The target was an HTH luxR-type domain-containing protein from an unclassified Pseudomonas.

Target sequence: MDIVIGSWKGTVRAKFSPREMEAVLLCANNLTVKQAAKQMSISPDSVTKRLLSAKFKVGVSSIRALVLESLRLGFIADASYSVPADPDKQPRERQHDGIFLA

Starting minibinder sequence: SIKEEVEEMLEENEEMIKMLDGEIKAENERFLSFLREMFRRASGSGASYSSILRIAKLFRRALIEALANEDADDEDDDQ

Predicted structure:
């Protein structure tokens, strides 16, 4: 099940838990840790712990490197990218860059 | 054109990487190579260029932050 947040989505290749993926995607959308915590309704410390776990899984030490390496490894992708395995998740049109958590 | 926008962004990212040193420079050169390969494979597909441009912009943001700090301490400390 792919998670889509703003311009970015998680893929089935990712070794992230759902909460880790949510945090990584929020950071890819340029949210700070505090802003991500607000969106996730958890403490900033909890977001930091999830990002630390994600950083460990991809072998990086910064949030920006985490996002870039996740893109390179194919763990996250542009939300407009077509995923043939799940047709109800086809992005026919580019998603707006705003929030898309309705 | 969006292809020209991608070309311009890749050149800008390359110039920013030249201002980095050491392992950080090498890591960012590898990501630039990854992105240039995606661009080369796109072969005139507008949808592919849009995705590449979005990734290039995310990369640019990371490069700007790295250069602004010079300490290479890339943690969430502001913004």
């Amino acid at each position: 099940m792919d998670i889509v947040i703003g311009s970015w989505k998680g893929t089935v290749r990712a070794k992230f838990s759902p909460r880790e993926m949510e945090a990584v995607l929020l950071c890819a959308n340029n949210l700070t840790v505090k802003q991500a915590a607000k969106q996730m309704s958890i403490s900033p410390d909890s977001v930091t712990k999830r990002l630390l776990s994600a950083k460990f899984k991809v072998g990086v030490s910064s949030i920006r490197a985490l996002v870039l390496e996740s893109l390179r490894l194919g763990f996250i992708a542009d939300a407009s990218y077509s995923v043939p395995a799940d047709p109800d998740k086809q992005p026919r049109e580019r998603q707006h860059d705003g929030i898309f958590l309705a | 054109s969006i292809k020209e926008e991608v070309e311009e962004m890749l050149e800008e990212n390359e110039e920013m990487i030249k201002m980095l040193d050491g392992e950080i420079k090498a890591e960012n050169e590898r990501f630039l190579s990854f992105l240039r390969e995606m661009f080369r494979r796109a072969s005139g597909s507008g949808a592919s260029y849009s995705s590449i441009l979005r990734i290039a912009k995310l990369f640019r943001r990371a490069l700007i932050e790295a250069l602004a700090n010079e300490d290479a301490d890339d943690e969430d400390d502001d913004q």

Every structure and binding outcome described here was predicted by computation, and none was measured.

The first candidate, R36E, changed Arg36 on the binder's second helix, which had no lasting contact with the target. Honestly, the mutant looked like a step backward in the prediction. Glu36 found no partner either, but the binder shifted and its Arg61 lost a hydrogen bond to target Asn30, suggesting an indirect cost. The starting design remained the template, the running best on which each candidate was built.

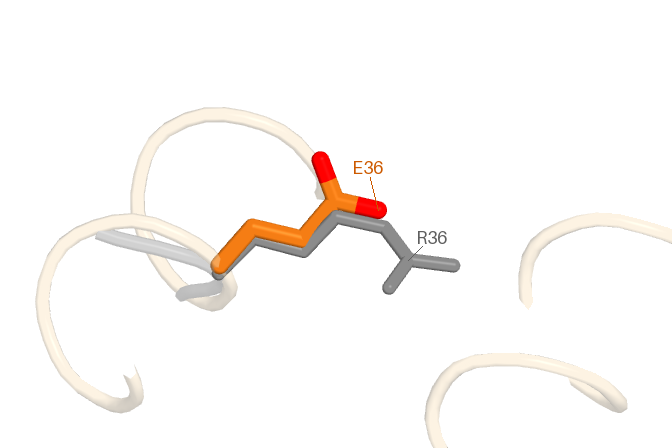
R36E, with the old binder laid onto the new pose, the old side chain gray and the new orange; target residues, blue in close-ups, are too distant to appear. In every panel, a dashed line is a polar contact in that particular model; some don't hold up in repeat predictions, and the text doesn't count them.

F34G removed the ring of Phe34, which lay on helix 2 against target Arg72. Predicted affinity fell sharply, and the binder could no longer be placed with confidence. Glycine probably both took away a packing surface and loosened the helix.

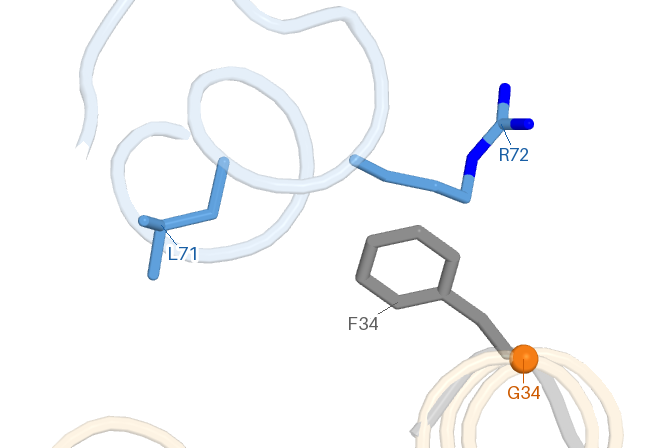
F34G laid onto the earlier pose, beside target Leu71 and Arg72.

A62L enlarged Ala62, a helix 3 residue resting against target Arg64. With this substitution, the prediction ran, recognition of the target would improve greatly. Leu62 reached target Val67 and Leu68 as well as Arg64. As the pose adjusted, binder Arg61 gained a hydrogen bond to the backbone of target Ala28, while binder Leu58 left Val67. Leucine probably filled a hydrophobic space that alanine was too short to occupy. This candidate became the template.

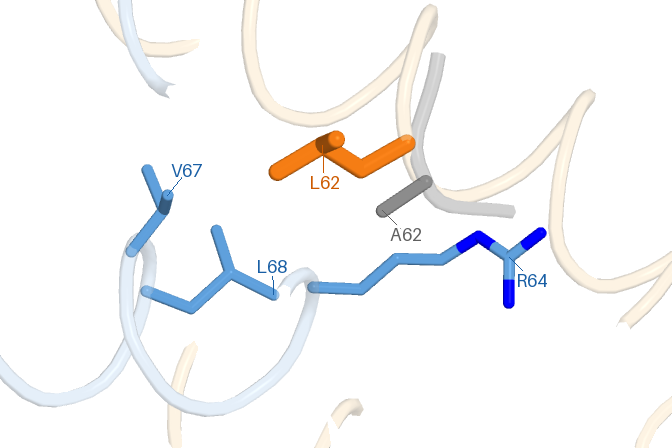
A62L with target Arg64, Val67 and Leu68.

D73G stripped the side chain from Asp73 in the binder's C-terminal tail, where it touched target Ser62 and formed a salt bridge with Arg64. Frankly, the modelled mutant looked like a wash. Gly73 only grazed Arg64, so the ion pair had apparently been worth little, as is common in flexible, exposed segments.

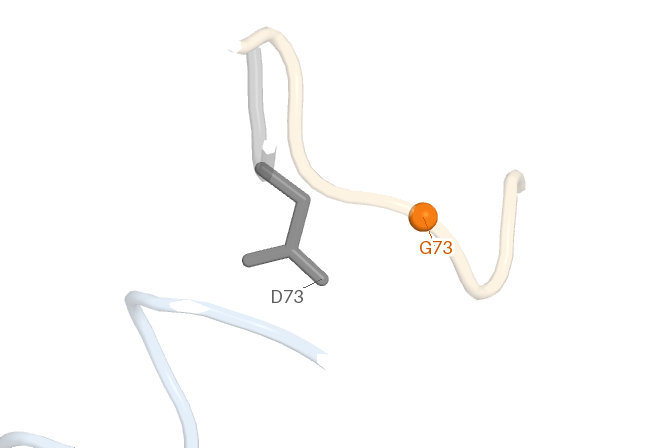
D73G, with the old binder laid onto the new pose and no target residue in range.

F59Y added a hydroxyl to Phe59, which sat on helix 3 against target Leu68. Computed affinity came out far worse. Tyr59 still met Leu68, and binder Ser51 gained a hydrogen bond to target Ser80, but binder Arg61 lost its bond to target Ala28. The hydroxyl may have been costly to bury against a nonpolar surface.

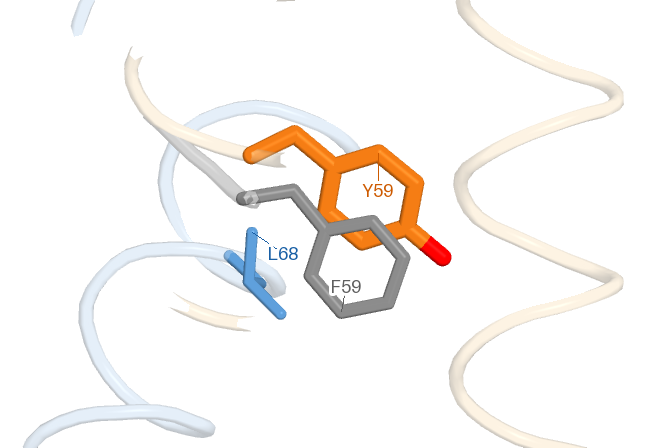
F59Y beside target Leu68.

F31H replaced Phe31 on helix 2, whose ring lay across target Leu68, Leu71 and Arg72. Were this change made, recognition would be expected to deteriorate severely. No reliable pose emerged from which to read contacts, but the smaller, more polar histidine was presumably a poor cover for those leucines.

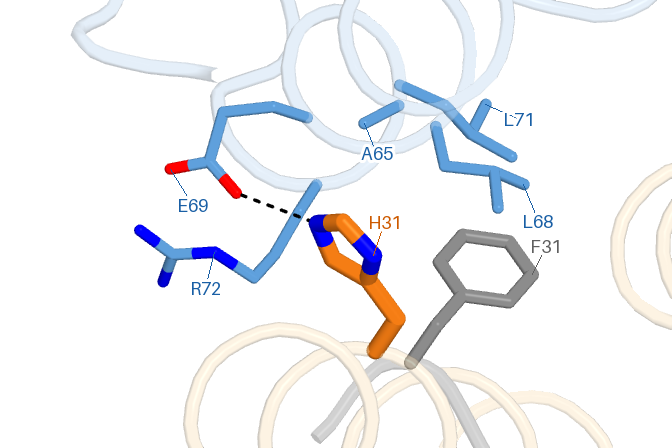
F31H with target Ala65, Leu68, Glu69, Leu71 and Arg72.

S48W exchanged Ser48, near the start of helix 3 and hydrogen-bonded to target Tyr81, for tryptophan. In truth, predicted binding looked no different. The binder moved and Trp48 leaned on Tyr81 without the hydrogen bond, perhaps trading one interaction for another of similar value. The template kept its serine.

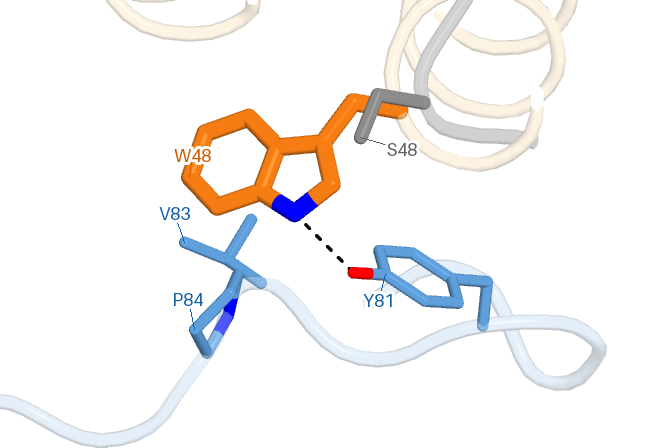
S48W with target Tyr81, Val83 and Pro84.

L58F put an aromatic ring in place of Leu58, the helix 3 neighbour of target Trp8. Modelled affinity dropped steeply. Phe58 touched target Trp8, Ala28, Val67 and Leu71, but the pose changed: binder Arg54 stopped packing against target Asp78, binder Arg61 lost its bond to Ala28, and binder Leu62 came off Val67. The ring seemed to win its contacts by displacing more useful ones.

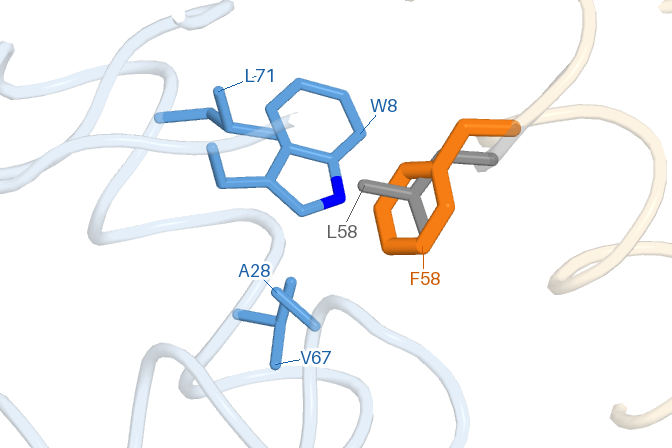
L58F among target Trp8, Ala28, Val67 and Leu71.

A72G trimmed Ala72, a tail residue that only brushed target Arg64. With glycine there, recognition was predicted to continue essentially unaltered. Gly72 brushed Arg64 in turn, suggesting that the methyl group had contributed little.

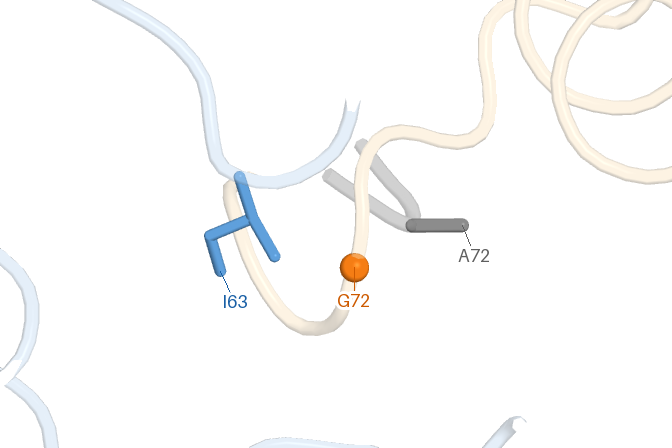
A72G near target Ile63, with the old binder laid onto the new pose.

E70Y changed Glu70, a binder loop residue without a consistent partner on the target. The mutant looked like a draw in the calculation. Tyr70 found no partner either, which probably explained the indifference.

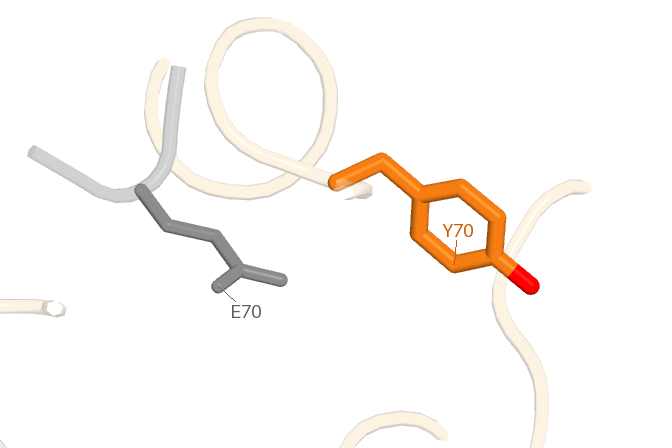
E70Y, with the old binder overlaid on the new pose and no target residue near enough to draw.

D76N neutralised Asp76, which made glancing contact with target Val33 from the tail. Predicted affinity was maintained. Asn76 had no persistent contact, so neither the charge nor that light touch appeared important. The template still carried A62L alone.

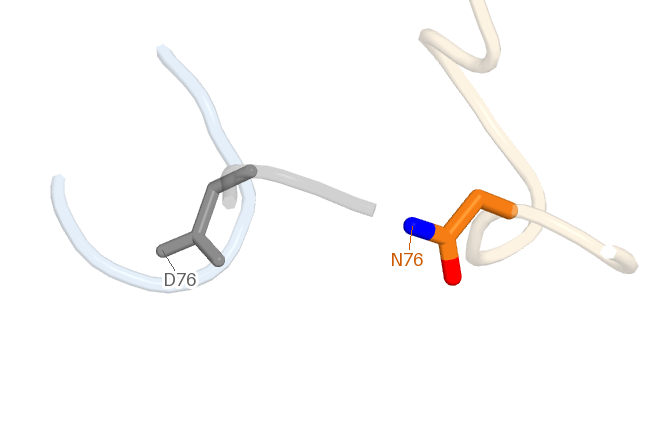
D76N, with the old binder superposed on the new pose and no target residue within reach.

S51K lengthened Ser51 on helix 3, which sat against target Asp78 and Tyr81 and hydrogen-bonded to the aspartate. Given this substitution, recognition was expected to deteriorate. In a shifted pose, Lys51 still touched Asp78 but lost the hydrogen bond and the Tyr81 contact. No salt bridge formed despite the opposite charges, and the spot probably suited a short polar group better.

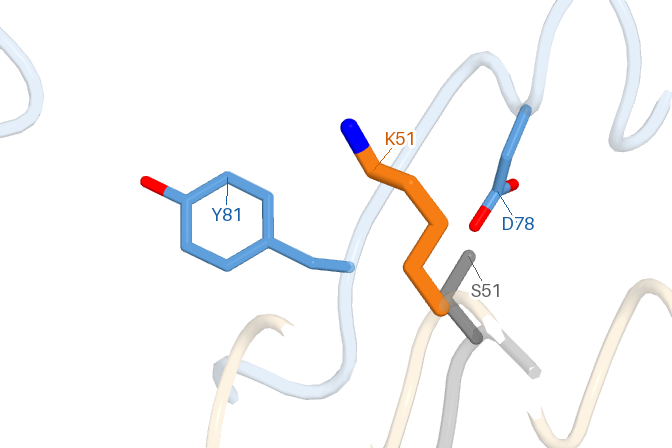
S51K with target Asp78 and Tyr81.

S48R returned to binder Ser48 and its hydrogen bond with target Tyr81. Honestly, this mutant looked like an improvement in predicted binding. Arg48 both hydrogen-bonded to Tyr81 and packed against it. Serine had offered only the bond and tryptophan only the packing, so the combination was the likely advantage. S48R joined A62L in the template.

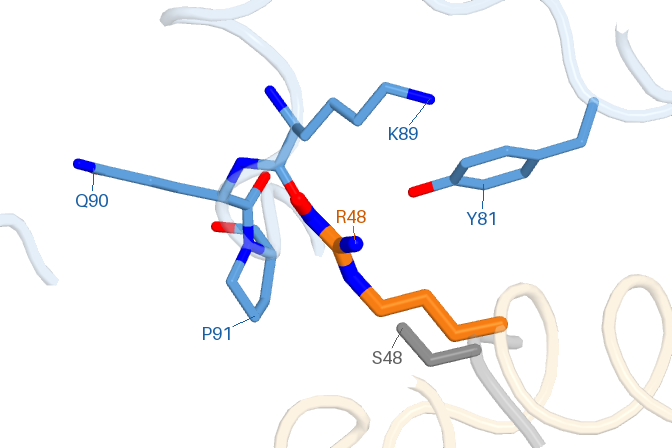
S48R with target Tyr81, Lys89, Gln90 and Pro91.

S45D placed a charge at Ser45, in the loop between binder helices 2 and 3, where there was no stable target contact. Computed affinity held about level. Although the pose moved, Asp45 stayed unengaged, presumably leaving the charge little to act on.

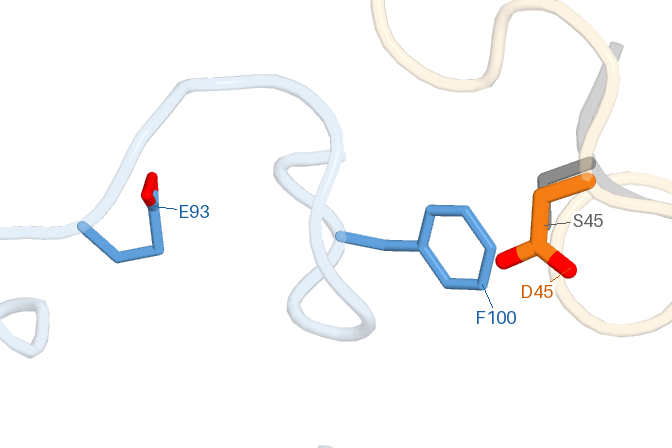
S45D with target Glu93 and Phe100.

R61M replaced Arg61 on helix 3, which lay against target Asn30 and hydrogen-bonded to both that residue and the Ala28 backbone. Were methionine put there, the prediction indicated, recognition would suffer. The binder shifted and Met61 scarcely reached Asn30. Methionine offered a long side chain but no hydrogen-bond donor, which probably accounted for the loss.

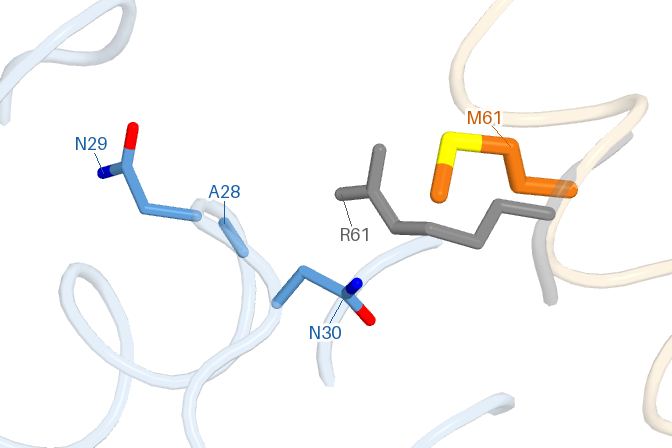
R61M with target Ala28, Asn29 and Asn30.

D73Y revisited the tail's Asp73, which in this template only skimmed target Ser62 and Arg64. On balance, the modelled mutant looked like a wash and was not kept. Tyr73 packed against target Cys27, Ile63 and Arg64, hydrogen-bonded to the Cys27 backbone, and made a main-chain hydrogen bond with Val33. However, the pose moved and binder Arg61 lost its bond to target Ala28. That loss, or the cost of ordering the tail, may have cancelled the gains.

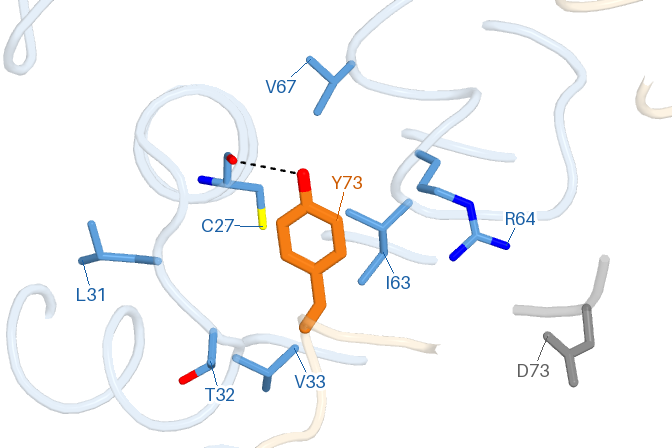
D73Y near target Cys27, Val33, Ile63 and Arg64, with the old binder laid onto the new pose.

E27G removed the side chain of Glu27, which lightly touched target Ala65 from helix 2. Predicted affinity stayed much the same. Gly27 made no regular contact, and the position seemed too peripheral to matter, unlike position 34 on the same helix.

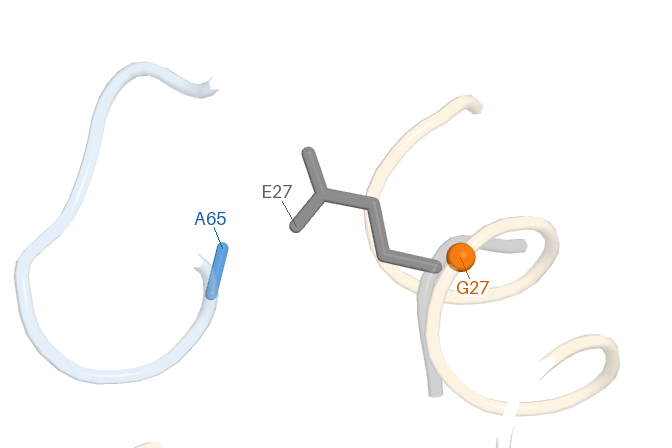
E27G beside target Ala65.

E75D shortened Glu75, a tail residue salt-bridged to target Arg64. With the shorter acid, recognition was expected to carry on as before. Asp75 lost the bridge and merely grazed target Ile63, again suggesting that the tail's ion pairs counted for little. The template kept Glu75.

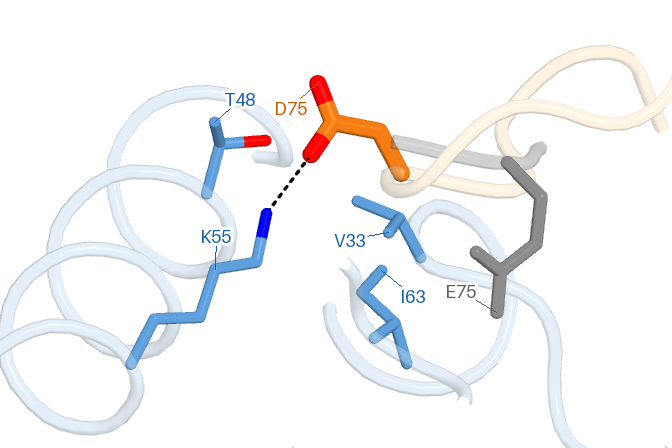
E75D with target Val33, Thr48, Lys55 and Ile63, the old binder laid onto the new pose.

The best design overall was S48R+A62L, which was predicted to bind far better than the starting design and had a confidently modelled interface.

Final sequence: SIKEEVEEMLEENEEMIKMLDGEIKAENERFLSFLREMFRRASGSGARYSSILRIAKLFRRLLIEALANEDADDEDDDQ

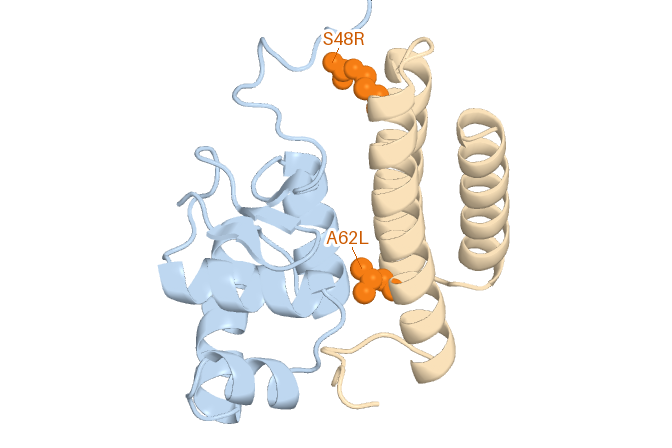
The final complex, with the target pale blue, the binder pale orange and the S48R+A62L side chains as orange spheres.

Taken together, the predictions favoured a closely fitted hydrophobic face against the target helix bearing Arg64, Val67, Leu68, Leu71 and Arg72. On the binder, that meant phenylalanines at 31, 34 and 59 and leucines at 58 and 62, with Leu58 and the untested Ile55 also covering target Trp8. Fit appeared to matter more than bulk, since growing position 62 to leucine helped greatly while growing position 58 to phenylalanine did the opposite.

Around that core, the predictions favoured particular polar side chains on the binder: arginine at 61 to bond with target Ala28 and Asn30, a small serine at 51 for target Asp78, and arginine at 48 to both bond with and lie against target Tyr81. Binder Arg54 also formed a salt bridge with target Asp78, though it was never varied.

The changes to avoid, by these predictions, were more polar rings at binder positions 31 and 59, glycine at 34, an aromatic ring at 58, lysine at 51 and loss of the hydrogen-bond donors at 61. Charge reversal at 36 was also disfavoured, despite the lack of direct contact. Substitutions in the loops and tail left predicted binding about where it was, even when they added contacts, so the interface appeared to be carried by helices 2 and 3.